# Minibinder design review: a RidA family protein

The target is a RidA family protein from Vibrio superstes.

Target sequence: MPERLGEWNFVKILELGNYLMNHIQEKPLFSLGVSDNSVLVTAGCFDPKFKETESVYDQAMATFSVLDGVLAEAGLDKSNVMSASVWLPLRETCGNGPTIAADDAAEFNKAWNEYWGELAKPARDTVGVGFVFPEFLCEIKFIASHSKA

Starting binder sequence: DAQEMRIAANMLAYWKAKAEEAGDPKLAKIIEETLEGMKGDDAEQKRVYLKNLKKLLKYLPGVTEDQLKKLSASQLRNVLVYVVKQAVKDAEQ

A model of the two together, with the target as the first chain:
């Protein structure tokens, strides 16, 4: 289905022709990515089959596949990524309260290293969170630049 | 701008593959012709973009060919990338 059905006017055609904003995989409440002429910002992405995928490693790899699709739809690839935000569940108790489980961190870092391979890795932050569903083990957001080497 | 041209070509290549996966060879051919036309000068580019936009005008309801002819080659390219995206999404249904 076309995303912008309705009457167009010349002002709207000029705005489209000037490539002001590209909404990627637009949903009622958010877009999976938004890109302009400088950057792509993704939503926090996750494994669409998270209830069937029991490991952090597998959910991370599936999430990277989702992110690759958003990048590709923006005309980019993983070499354009500048920053990654990573959310992992608080499902271990250590010291002063809940924390990311050591095994989960290790599994995520394994997937992370495999995903980037020999490419330079982007900036990254990793934060422990409470997810809505207990099966939900990983969420990742990219910010990417349209610049290429 | 060379950066905009490279991004547009990558996006069109992505949608061409999706059109092929959706079983729409006519749309894939439109996209391929567009990619080839991008290699030409401004006049060749505008000719190809306008030709292919005419085939896909249903995605721009109320827009006339005369309005499109007023746009630059780069503006027409960006409009065509948008329209191609919409057409491929239809083919995937």

Every structure and binding outcome here is a computed prediction, and none has been measured.

## The binder's terminal helices and the loop around position 60

The first step makes two swaps in the binder, K89H in helix 5 and Q93L at the chain's end. The starting design has no reliable placement on the target, so neither old residue has assignable contacts. The pair makes no appreciable difference in silico, and the starting design remains the current lead. Neither H89 nor L93 keeps a steady contact with the target, which may be why.

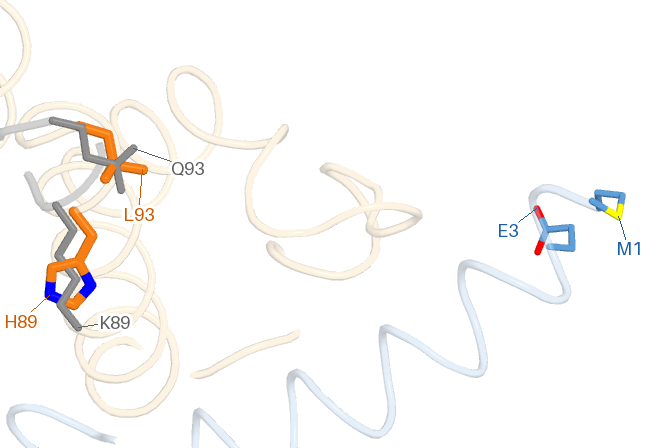
Binder swaps K89H and Q93L are shown with target M1 and E3, with old side chains in gray, new ones in orange and target residues in blue. These views use one predicted model apiece and draw its polar contacts as dashes; the discussion ignores those that don't recur across predictions.

Next come I7L in helix 1 and Y82D in helix 5, again with no known contacts to start from. The variant performs about like the current lead in silico and is set aside. Reshaping one aliphatic side chain and trading an aromatic ring for a carboxylate still leaves the binder without a settled position.

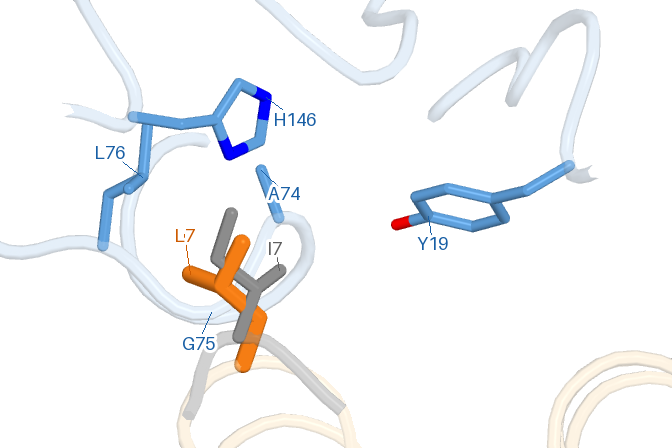
Binder swap I7L is shown with target Y19, A74, G75, L76 and H146.

The third step pairs M11I in helix 1 with L60F in a loop, where the old residues likewise have no defined partners. Together they are predicted to stabilize the complex, and this design becomes the current lead. The binder now has a definite placement: F60 rests against target N9, K12, I13 and L16, while I11 grazes target N22, E73, A74 and G75. A broad ring plausibly covers the nonpolar patch at target I13 and L16 better than leucine does, though neither swap is tested alone.

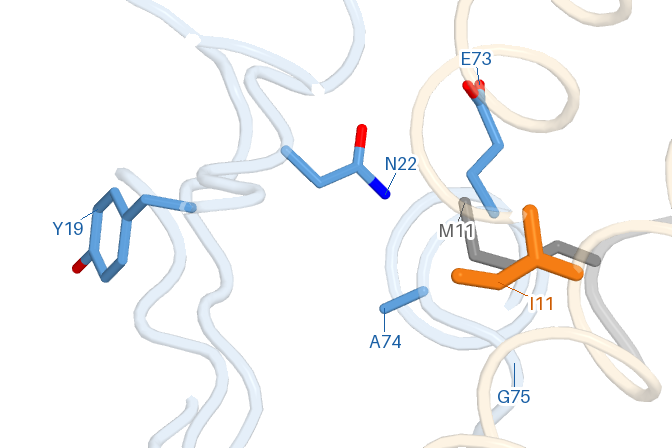
Binder swap M11I is shown with target Y19, N22, E73, A74 and G75.

## Helix 1 and the binder's loops

Step four combines I11T with the loop swap P61V. Binder I11 lightly touches target N22 and E73 through G75, and the backbone of P61 hydrogen-bonds to target N9. The variant underperforms the current lead in silico and is dropped. It can no longer be placed with confidence. Threonine makes position 11 more polar and valine removes proline's constraint on the loop, so either change could be responsible.

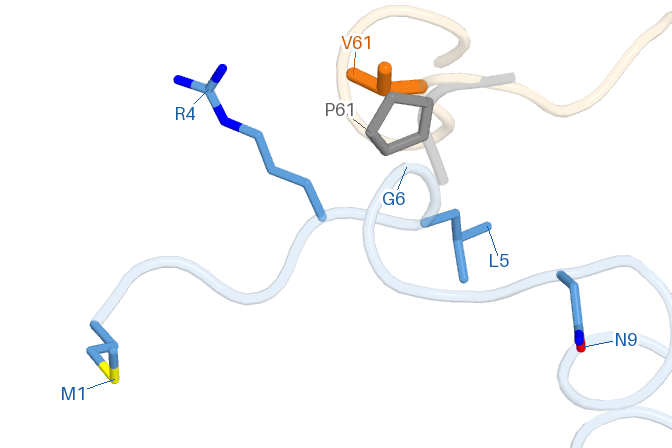
Binder swap P61V is shown with target M1, R4, L5, G6 and N9.

I11M then restores the original methionine, alongside Y14R in the same helix. Binder I11 has the same light contacts, and Y14 lies against target A72 and E73. This pair is predicted to destabilize the complex and is not kept. The placement again becomes uncertain, even with binder F60 present. Arginine could in principle pair with target E73, but the tyrosine ring, the branched isoleucine or both appear to matter more.

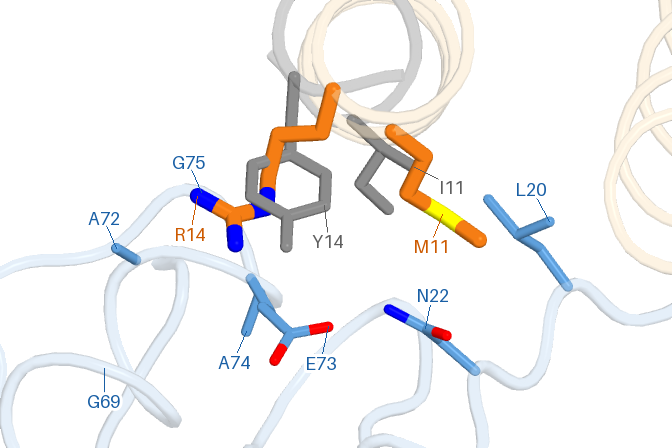
Binder swaps Y14R and I11M are shown with target residues including N22, A72, E73 and A74.

Step six is a single loop swap, L71F, at a leucine that only brushes target F10, I13 and L14. Predicted stability is essentially unchanged, so the current lead keeps L71. The new ring sits more fully against those same residues, and binder E4 gains a hydrogen bond to target N37. This hydrophobic patch seems to have room for an aromatic group, although the added contact brings no clear benefit.

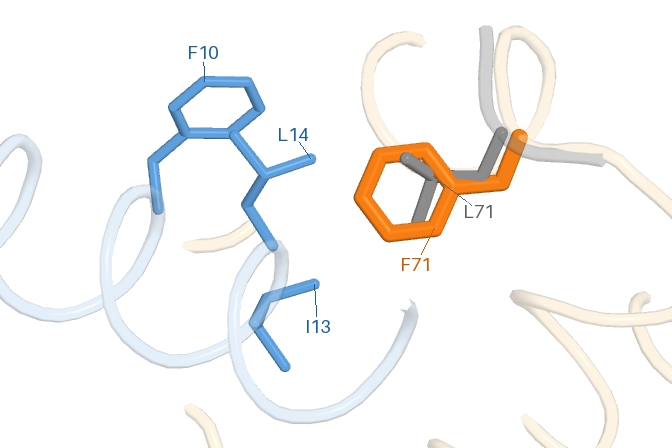
Binder swap L71F is shown with target F10, I13 and L14.

The seventh step makes Q3H and Y14M in helix 1, with V63L and L71I in loops. Binder Q3 hydrogen-bonds to the backbone of target N37, and Y14 leans on target A72 and E73. Binder V63 meets target N9, F10 and I13, while L71 skims target F10, I13 and L14. In silico the combination underperforms, and the current lead stands. No dependable placement remains. A lost hydrogen bond, a lost ring or poorly fitting loop side chains could each contribute.

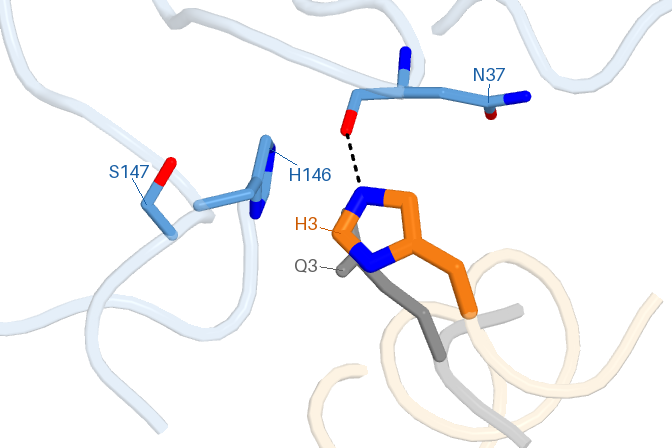
Binder swap Q3H is shown with target N37, H146 and S147.

E4A follows on its own, shortening a helix 1 glutamate that only just reaches target N37. The variant outperforms the current lead in silico and replaces it. A4 touches target N37 just as lightly, so the contacts do not explain the gain. Alanine's preference for helices or the removal of a charge at the interface edge may help.

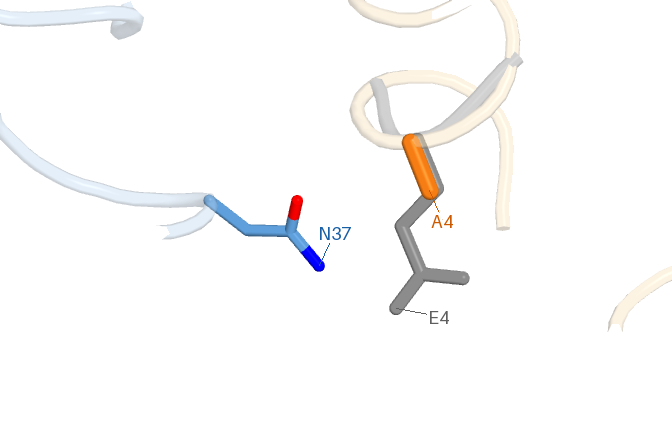
Binder swap E4A is shown with target N37.

## Helix 5 and the target helix around I13

Step nine joins I7V in helix 1 to V79I in helix 5. Binder I7 sits against target N37 and H146, and V79 against target I13 and L16. The pair is predicted to stabilize the complex by a large margin, and both swaps enter the current lead. V7 keeps the same partners, while I79 now meets target I13 and G17. The longer side chain may fill space left by the target's glycine, and the shorter one may let helix 1 settle more comfortably. Their contributions cannot be separated.

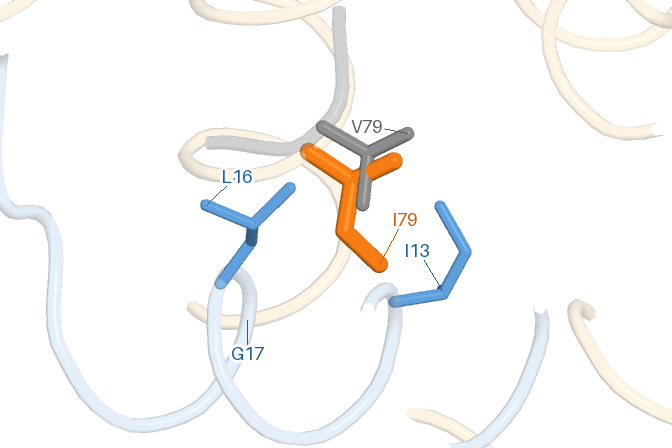
Binder swap V79I is shown with target I13, L16 and G17.

The tenth step brings together A13R in helix 1, L71F again, and Y82M and E92A in helix 5. Binder A13 and E92 have no lasting target contacts, L71 grazes target I13 and L14, and Y82 rests on target L16. This set outperforms in silico and becomes the current lead. F71 lies against target F10, I13 and L14, M82 spans target L16 and L20, and R13 and A92 remain unengaged. Elsewhere, binder I11 loses contact with target A74, binder N78 with target L20, and binder K85 gives up its salt bridge to target E73. Flexible methionine may suit the target's leucines better than tyrosine. L71F was neutral in an earlier design, which hints that the other swaps matter, but none is isolated.

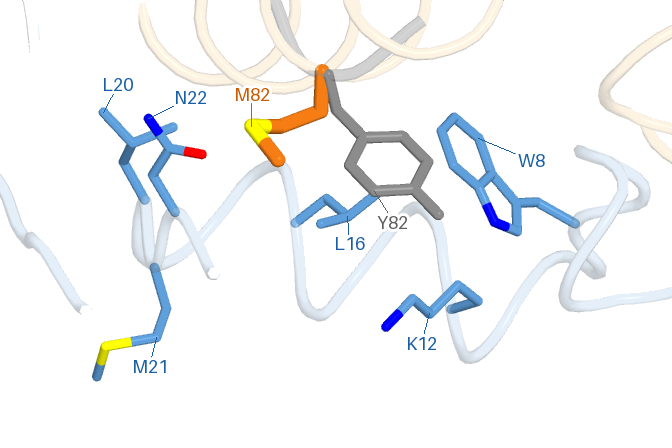
Binder swap Y82M is shown with target residues including W8, L16 and L20.

## The binder's contact face and its surroundings

K54R exchanges one positive side chain for another in helix 3, where the lysine has no consistent target partner. The prediction is about level, and the swap is not carried forward. R54 finds no partner either, which probably explains the result. Binder V63 loses its contact with target I13 at no evident cost.

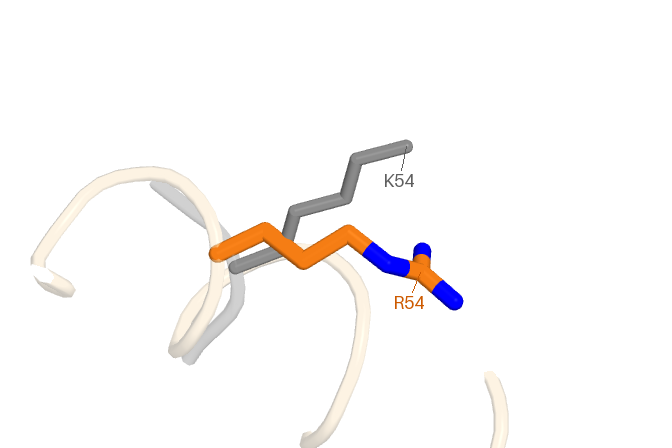
Binder swap K54R is shown, with no target residue near enough to draw.

Step twelve makes N10S in helix 1 and N78Y, V83Y and Q86Y in helix 5. Binder N10 touches target G75, N78 lies against target G17 and hydrogen-bonds to its backbone, and V83 and Q86 both contact target W8. These swaps are predicted to destabilize the complex severely, and all are discarded. S10 still touches target G75, but the binder shifts. Y78 meets target F10, L14 and L20 and hydrogen-bonds to the backbone of target M21, while Y83 moves onto target F10 and Y86 onto target L5 and F10. Despite some new contacts elsewhere, binder F60 and V63 leave target I13, and binder Q67 leaves target F10. The tyrosines together are probably too bulky for the previous arrangement.

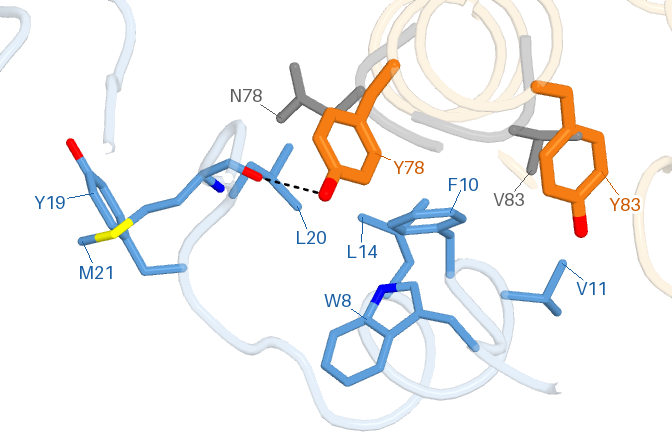
Binder swaps N78Y and V83Y are shown with target residues including W8, F10, L14, L20 and M21.

D24A removes a charge from a binder loop residue that has no steady hold on the target. In silico little changes, and the current lead retains D24. The alanine is equally unengaged, so the position seems too remote to matter.

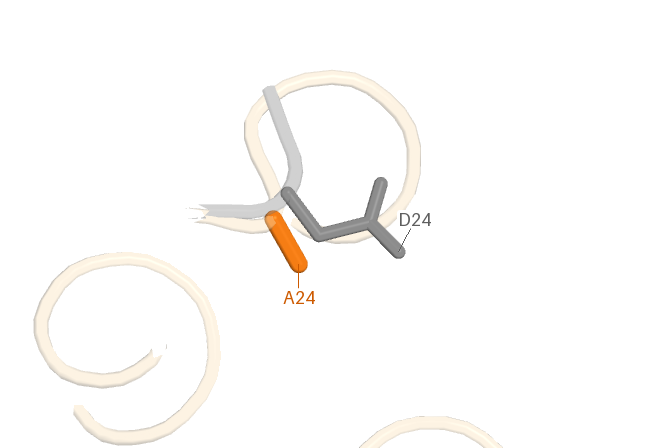
Binder swap D24A is shown, with no target residue within drawing distance.

Step fourteen couples V7M in helix 1 with K58A in helix 3. Binder V7 rests on target N37 and H146, and K58 makes glancing contact with target G6. The variant underperforms in silico, so neither swap is kept. M7 retains the old partners and extends to target L20, while A58 still skims target G6. Binder I11 also gains contact with target A74, and binder N78 and V81 with target L20. These additions do not explain the decline, which might reflect the cost of ordering a long methionine or the loss of lysine's charge.

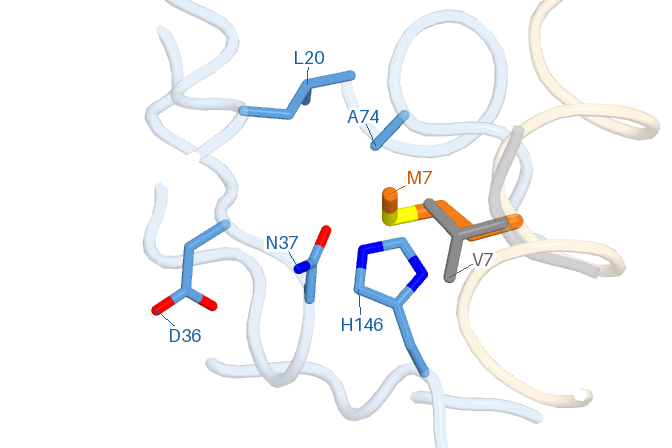
Binder swap V7M is shown with target L20, D36, N37, A74 and H146.

P25T and E33D alter helix 2, where neither old residue regularly meets the target. Predicted stability stays about the same, and the current lead is unchanged. T25 and D33 also lack steady contacts, suggesting tolerant positions. Binder M82 picks up a contact with target W8 without apparent benefit.

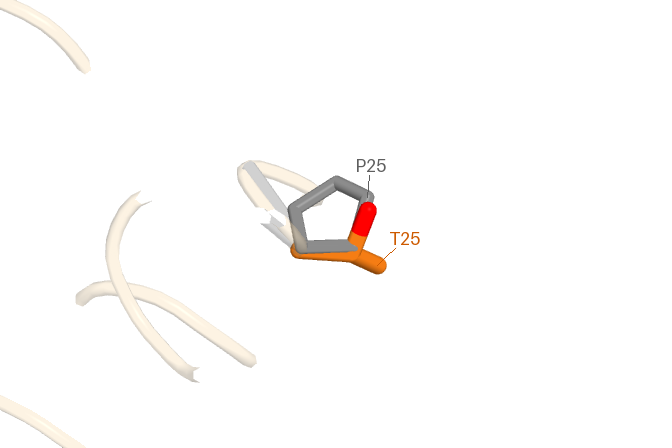
Binder swap P25T is shown, with no target residue close enough to include.

## The interface as a whole

The best design comes from step ten and carries E4A, I7V, M11I, A13R, L60F, L71F, V79I, Y82M and E92A. It far outperforms the starting design in silico, and its interface is predicted with confidence.

Final binder sequence: DAQAMRVAANILRYWKAKAEEAGDPKLAKIIEETLEGMKGDDAEQKRVYLKNLKKLLKYFPGVTEDQLKKFSASQLRNILVMVVKQAVKDAAQ

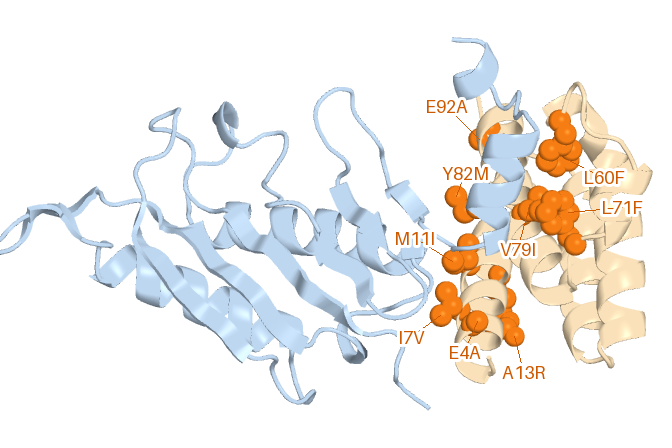
The final complex is shown with the target in pale blue, the binder in pale orange and side chains that differ from the start as orange spheres.

The predictions favor well-fitted hydrophobic coverage of target W8, F10, I13, L14, L16 and L20. The binder's loops supply aromatic F60 and F71 and compact V63, although leucine does about as well at position 71 in the only isolated comparison. Helix 5 adds medium-sized nonpolar side chains at I79, M82 and V83, with Q86 also against target W8. Polar residues border this surface: binder Q75 hydrogen-bonds to target N18, N78 to the backbone of target G17, and K85 to target N22 and the backbone of target H23.

On helix 1, the favored pattern has Q3 bonding to the backbone of target N37, alanine at position 4, a small branched V7 against target N37 and H146, and N10 against target G75. Aromatic Y14 and W15 lie against target E73. Isoleucine at position 11 also looks worth keeping, since both variants that replace it lose their placement, though each carries another swap.

The predictions argue against crowding binder positions 78, 83 and 86 with large rings at once. They also suggest caution in lengthening V7 or replacing Y14 or P61, with evidence only from combined swaps. The changes tried at binder positions 24, 25, 33 and 54 make little difference, and extra contacts alone do not ensure a better predicted complex.